# Designing a minibinder for a Gelidibacter DUF7793 protein

The binder covers a largely hydrophobic helical face of a DUF7793 domain-containing protein from Gelidibacter, along with nearby loops and a polar rim. All structures and binding outcomes described here come from computation, and none has been measured.

Target sequence: MLAENDYATYEIIDGIVHVIYKNIDLDISRSVRIVKDRLQLQAGRFMPVLCDIRAIQGINKAARAYLSLEGSAFVNAVAFVIDSPVSEMLSDIYVTTNAPTIPTKSFLNHKEAIKFLNRFR

Starting binder, 64 residues: QNISDYPPENQKKVAPIEKKMRPLVKRLRKLFVNDDTTPSGLKATEQIKKKLFAYDAQKKALNQ

Predicted complex (target, then binder):
Amino acid sequence: MLAENDYATYEIIDGIVHVIYKNIDLDISRSVRIVKDRLQLQAGRFMPVLCDIRAIQGINKAARAYLSLEGSAFVNAVAFVIDSPVSEMLSDIYVTTNAPTIPTKSFLNHKEAIKFLNRFR
Amino acid sequence: QNISDYPPENQKKVAPIEKKMRPLVKRLRKLFVNDDTTPSGLKATEQIKKKLFAYDAQKKALNQ
């Protein structure tokens, strides 16, 4: 099942929500819209989420706080996909400054991210 | 990525690049954590990003 907005594309594959972020800066309003469309696709199901953040330019403090709390609704695990010093740093800032309560890890490719998420399906 | 993951002939070339990247990563992290949107902060962010991507491209070329 596929969905898209100005900020991300979404696909459910084998019980995992794949969210591919576009080349944007994340603030709270964009993050609220990203979460709203994810929740609509999930249709009330708790699911692991793959967040491909390779294209993201930045995530401000308000967005990080929102995503780690309200923005984690119906999510039982998160895998970040990163490929650069910037995407690696953004995922590390998110984890270290917001202490997410669900299993959260970063990976250099989709294959390893999916392997981690499989046990949460 | 560990230095041991690179081809053996290139492993000694990776460490100096990572050493140059380390202070840039530290500076950029502070800019992001503090939400520095001042004109000087935004300029520094873009300059550091460009340097980091250039160094990262050099590292990736050594992983062939």

The binder's first helix lies across target P85, M89, L90 and I93, and the loop after it reaches target N60 and K61. Its second helix meets target Q57, D83, P85 and V86. Each trial mutates the binder and is compared with the parent sequence, the best design up to that point.

## The helical face around target M89

Trial 1. Binder K30 has no lasting contact with the target, while F53 rests against target V86. What does K30V/F53D do?

Prediction: The variant performs about as well as the parent sequence in silico, and the parent stays. Neither new residue holds a contact, which suggests that the F53 ring contributes little here.

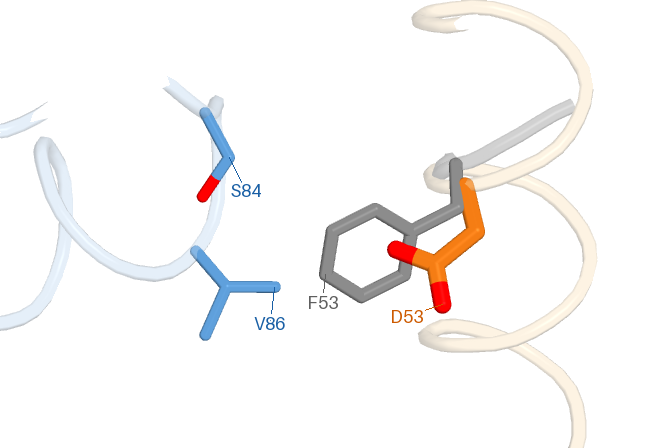
F53D near target S84 and V86, with the old side chain gray, the new one orange and target residues blue. The close-ups each come from a single predicted structure, whose polar contacts are dashed; some don't hold up in repeat predictions, and the text doesn't count them.

Trial 2. Binder R29 lies against target M89 and I93, forms a salt bridge with D92 and hydrogen-bonds to T96. Binder V33 touches target I93. How does R29Y/V33W fare?

Prediction: It is expected to be a far weaker binder. Y29 still meets target M89 and I93, and W33 extends to T96 and T97, but the salt bridge and hydrogen bond disappear. Added aromatic surface apparently cannot replace them.

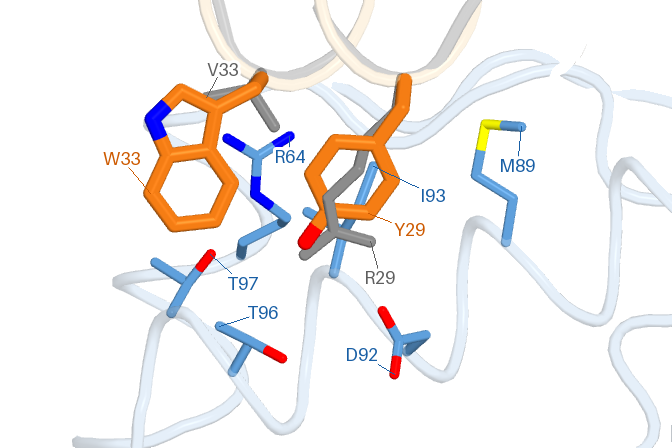
R29Y/V33W with target R64, M89, D92, I93, T96 and T97.

Trial 3. Binder R29 pairs with target D92, and K49 hydrogen-bonds to the backbone of target Q57. What follows from R29Q/K49R?

Prediction: Binding is predicted to be much worse, and no reliable placement emerges. Arginine at 49 preserves the charge, whereas glutamine at 29 is shorter and neutral, making the missing salt bridge the likelier cause.

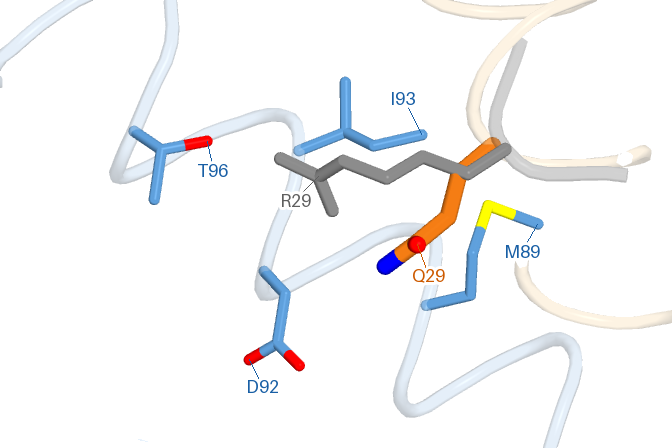
R29Q with target M89, D92, I93 and T96.

Trial 4. Binder L28 and R29 both touch target M89, and R29 also reaches D92, I93 and T96. What is the effect of L28F/R29Y?

Prediction: The pair underperforms severely in silico, with the binder's position left uncertain. Tyrosine cannot supply arginine's charge, and phenylalanine may add crowding beside target M89.

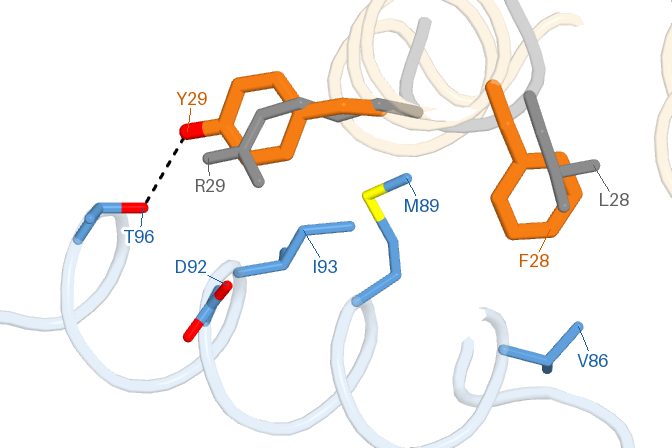
L28F/R29Y with target V86, M89, D92, I93 and T96.

## The hydrophobic patch and its polar rim

Trial 5. Binder M21 contacts target P85, and F32 nestles among target M89, L90 and I93. How does M21N/F32W compare?

Prediction: It is predicted to bind worse. N21 lets go of target P85. W32 keeps the old contacts and adds target V86, which binder K49 now also touches, while R29 loses target M89. Lost hydrophobic cover at 21 or the larger ring at 32 could be responsible.

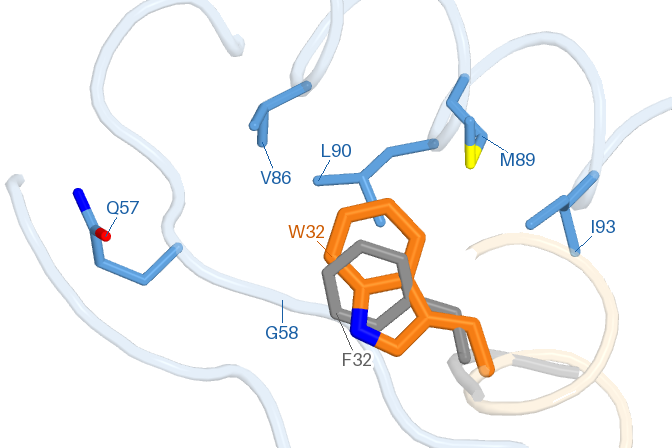
F32W with target Q57, G58, V86, M89, L90 and I93.

Trial 6. Binder R29 and K49 make polar bonds on opposite sides of the patch, R29 to target D92 and T96, and K49 to target Q57. What happens with R29P/K49F?

Prediction: A far weaker binder is expected, with no dependable bound arrangement. Neither new side chain can donate a hydrogen bond, and proline probably distorts the first helix too.

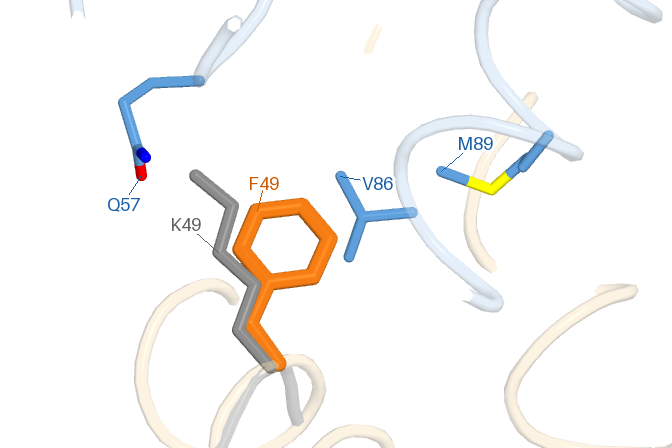
K49F laid onto the parent's pose, with target Q57, V86 and M89.

Trial 7. Binder R29 bridges to target D92, while K60 hydrogen-bonds to the backbone of target D83. What does R29M/K60E bring?

Prediction: The variant badly underperforms in silico and finds no convincing position. Methionine mimics only the greasy stem of arginine, and glutamate at 60 may be repelled by target D83.

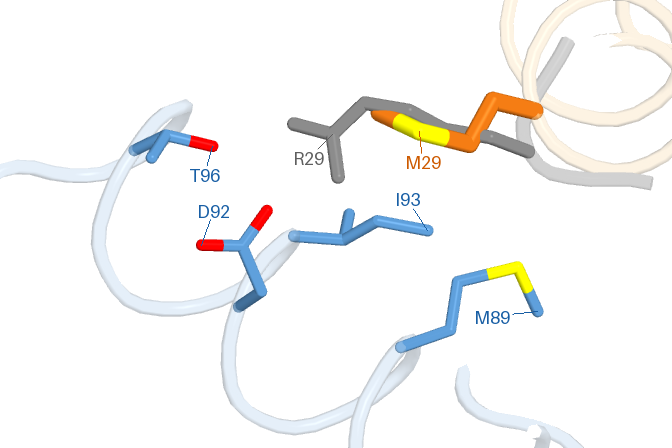
R29M laid onto the parent's pose, with target M89, D92, I93 and T96.

Trial 8. Binder R29 and F32 share target M89 and I93, with R29 also bonding to D92 and T96 and F32 touching L90. How does R29Y/F32Y do?

Prediction: It is predicted to bind much worse, and the binder shifts. Both tyrosines keep the hydrophobic contacts and Y32 gains a backbone hydrogen bond to target R64, but the bonds to D92 and T96 are gone. Binder K49 trades target Q57 for a salt bridge with target D25, and other rim contacts rearrange. Losing arginine is again the common thread.

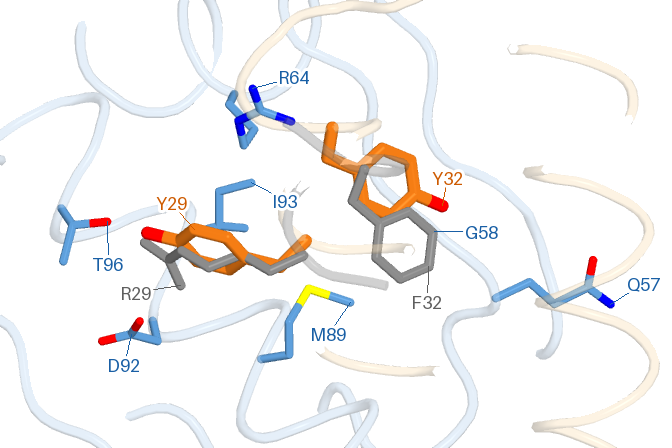
R29Y/F32Y with target Q57, G58, R64, M89, D92, I93 and T96.

## The second helix and target V86

Trial 9. Binder L28 touches target M89, and F53 touches target V86. What comes of L28Y/F53A?

Prediction: The variant is expected to bind far more weakly and cannot be placed with confidence. Since losing the ring at 53 is tolerated in trial 1, suspicion falls on the bulkier, more polar tyrosine at 28.

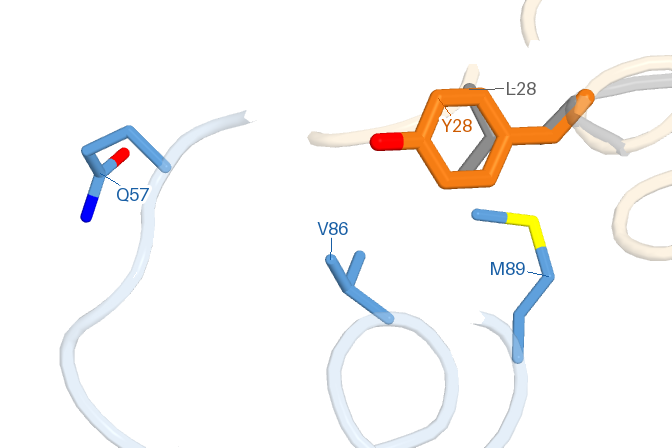
L28Y with target Q57, V86 and M89.

Trial 10. Binder K49 and K60 hydrogen-bond to the target backbone at Q57 and D83, respectively. What does K49H/K60H change?

Prediction: Performance in silico drops sharply, leaving no trustworthy complex. Histidine is shorter than lysine and mostly neutral, so it may fail to reach one or both backbone oxygens.

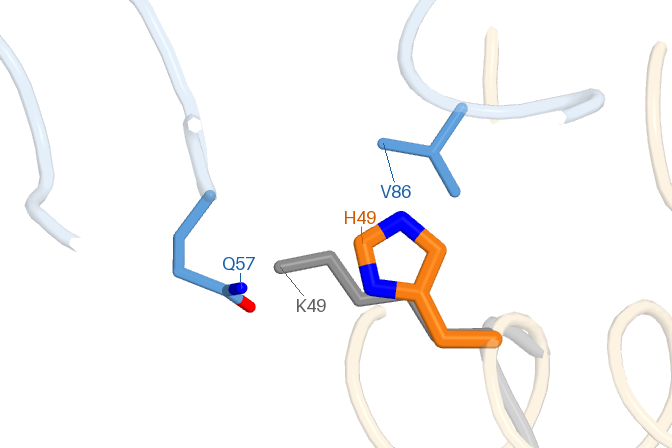
K49H laid onto the parent's pose, with target Q57 and V86.

Trial 11. Binder L52 only grazes target P85, and its neighbour F53 leans on target V86. How does L52F/F53Y fare?

Prediction: Much worse binding is predicted, without a well-defined placement. A ring at 52 may disturb how the binder's helices fit together, although this pair alone cannot identify the cause.

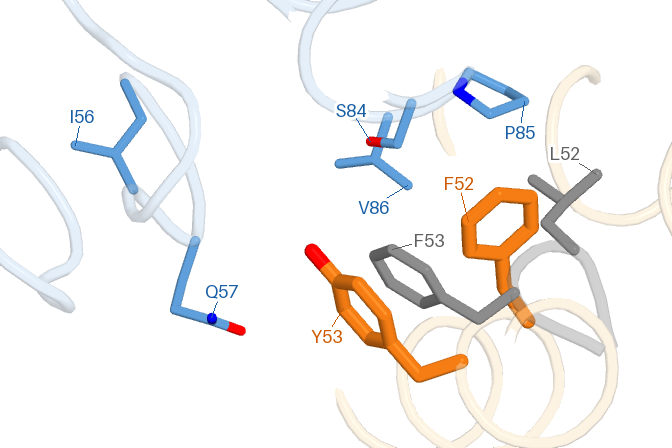
L52F/F53Y with target I56, Q57, S84, P85 and V86.

Trial 12. Binder F53 contacts target V86, whereas N63, near the chain's end, has no persistent target partner. What is the result of F53Y/N63P?

Prediction: It outperforms the parent sequence in silico and takes its place. Y53 touches target S84 as well as V86, while P63 stays clear. Binder K49 gains target V86, and F32 exchanges target I93 for G58. Tyrosine may suit this partly polar edge, though proline could also contribute. The result points to L52F as the problem in trial 11.

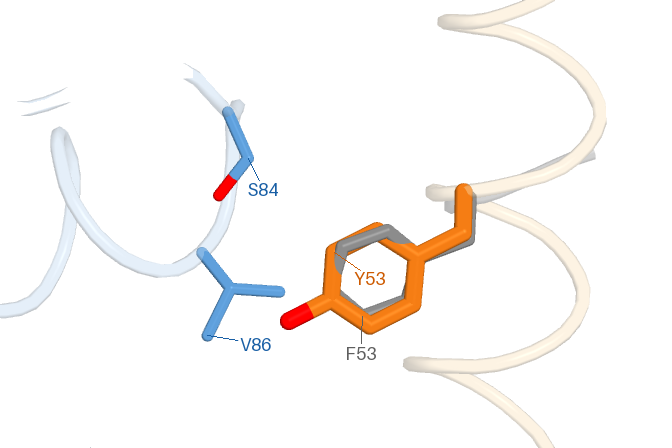
F53Y with target S84 and V86.

## The first helix and the loop beyond it

Trial 13. In the parent sequence, now carrying F53Y/N63P, M21 meets target P85 and L28 meets target M89. What does M21L/L28G do?

Prediction: A weaker binder is expected. Both contacts fade to a light brush, and although binder L52 gains target V86, F32 loses target G58 and Y53 loses target S84. Glycine probably leaves a gap and loosens the helix, while leucine may lack methionine's reach.

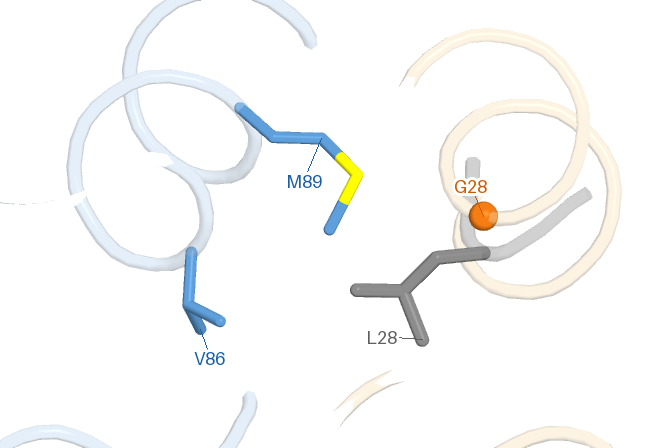
L28G with target V86 and M89.

Trial 14. Binder F32 touches target G58, M89 and L90, and Y53 touches target S84 and V86. How does F32L/Y53F compare?

Prediction: The pair underperforms in silico. L32 contacts target M89 and I93 and makes a backbone hydrogen bond to R64, while F53 turns to target Q57. Binder D35 loses its hold on target N60 and the K61 backbone. Binder K49 leaves target Q57 for D25, which binder E46 also approaches despite their like charges. A smaller side chain at 32 may seat the binder differently, but the reversal at 53 could matter too.

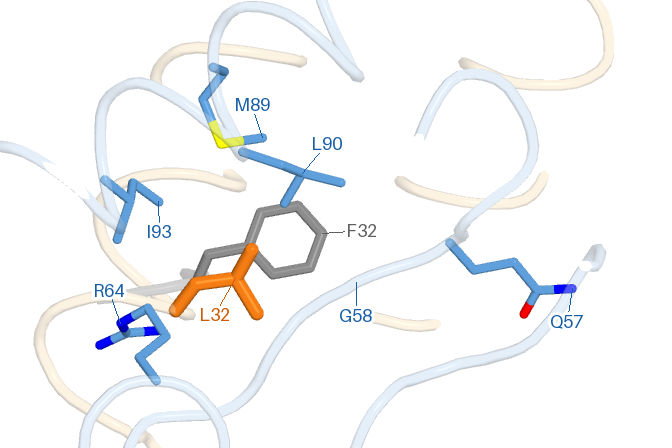
F32L with target Q57, G58, R64, M89, L90 and I93.

Trial 15. Binder F32 sits on the hydrophobic patch, and D35 lies against target N60 and K61, hydrogen-bonding to the K61 backbone. What follows from F32E/D35K?

Prediction: The variant is predicted to bind far worse, and its location is unresolved. Burying glutamate is probably costly, and lysine at 35 cannot accept a backbone hydrogen bond as aspartate can.

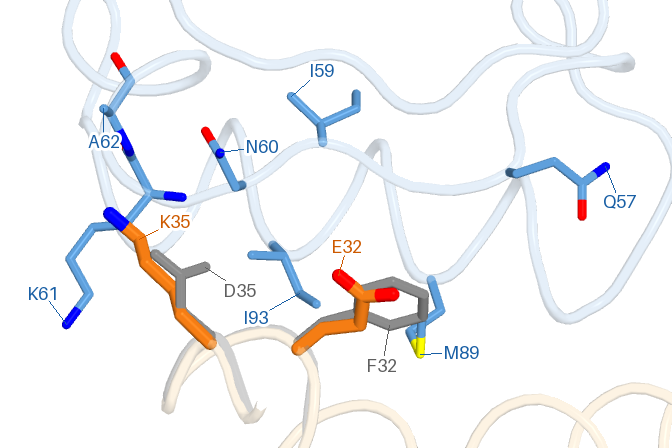
F32E/D35K laid onto the parent's pose, with target Q57, I59, N60, K61, A62, M89 and I93.

Trial 16. Binder P16 makes no regular target contact, and binder V25 just skims target P85 and M89. What is the effect of P16A/V25K?

Prediction: It is expected to be a stronger binder and becomes the parent sequence. A16 stays off the target, while K25 settles against target M89, which R29 releases. Binder F32 gains target V86 and I93 and gives up G58. Lysine's long stem may cover M89 better, and alanine may steady the helix, but their contributions are not separated.

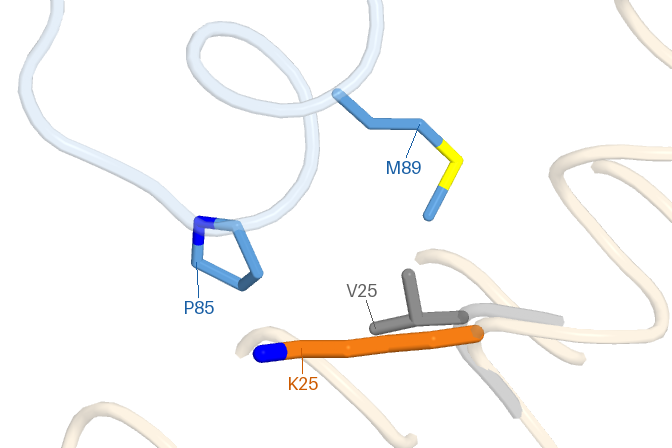
V25K with target P85 and M89.

Trial 17. Binder F32 now spans target V86, M89, L90 and I93, while Y53 covers target S84 and V86. How does F32R/Y53L do?

Prediction: Binding is predicted to be worse. R32 hydrogen-bonds to the backbone of target Q57 and keeps L90 and I93, but loses V86 and M89. L53 retains only target V86. The new bond seemingly fails to repay the lost packing.

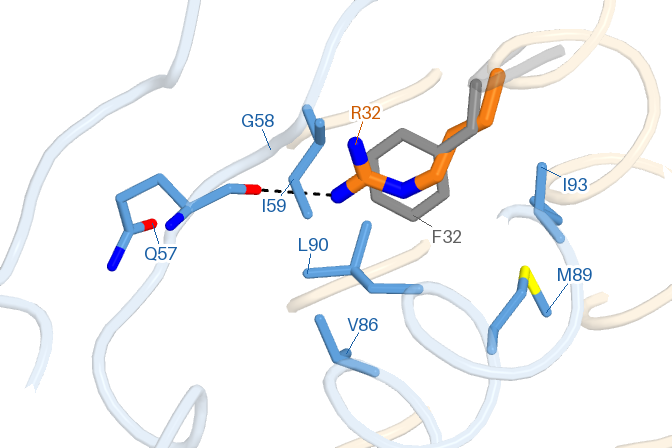
F32R with target Q57, G58, I59, V86, M89, L90 and I93.

Trial 18. Binder R29 engages target D92, I93 and T96, and L52 lightly brushes target P85. What happens with R29V/L52Y?

Prediction: The variant underperforms heavily in silico, with no credible bound position. Valine cannot form arginine's polar bonds, and a ring at 52 may again be hard to accommodate.

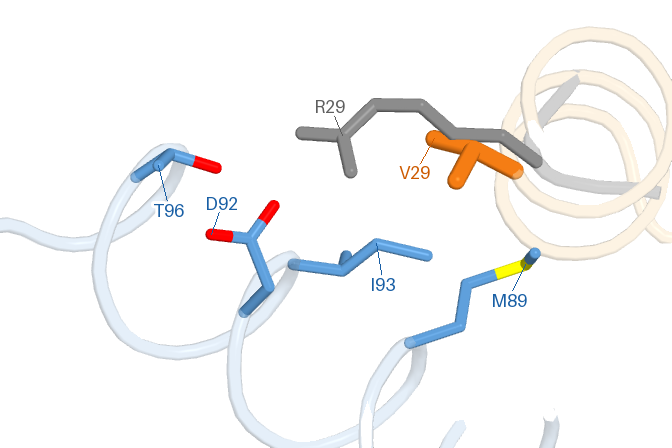
R29V laid onto the parent's pose, with target M89, D92, I93 and T96.

## The whole interface

The best design comes from trial 16 and carries P16A/V25K/F53Y/N63P. It is predicted to bind far better than the starting design, with a confidently modelled interface.

Final sequence: QNISDYPPENQKKVAAIEKKMRPLKKRLRKLFVNDDTTPSGLKATEQIKKKLYAYDAQKKALPQ

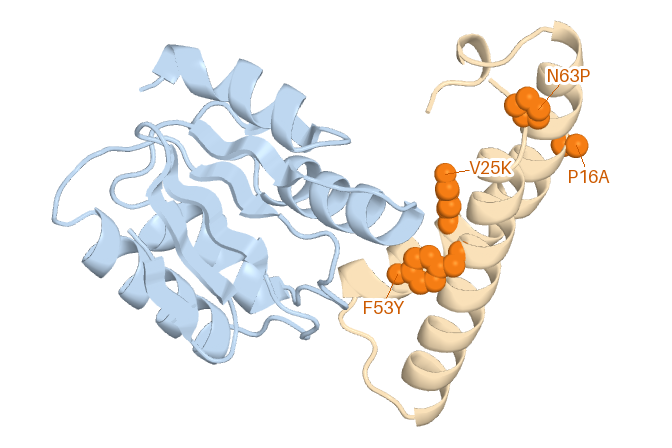
The final complex, with the target pale blue, the binder pale orange and side chains that differ from the start as orange spheres.

Because mutations come in pairs, preferences at single positions are inferences. The predictions most consistently favor arginine at binder position 29, bonding to target D92 and T96 while lying against I93. At the hydrophobic centre they favor phenylalanine at 32 over target V86, M89, L90 and I93, supported by methionine at 21 on P85 and leucine at 28 on M89.

Around the rim, the predictions favor keeping binder D35 at target N60 and K61, and long, positive hydrogen-bond donors, K49 and K60, at target Q57 and D83. The best design also covers target M89 with K25 and target S84 and V86 with Y53, though position 53 appears more forgiving. Away from the target, it has alanine at 16 and proline at 63.

The predictions argue against replacing R29, putting a charge or a differently sized side chain at 32, using glycine at 28, or introducing aromatic rings at 28 or 52. They favor a close hydrophobic fit with its polar anchors intact over simply adding bulk.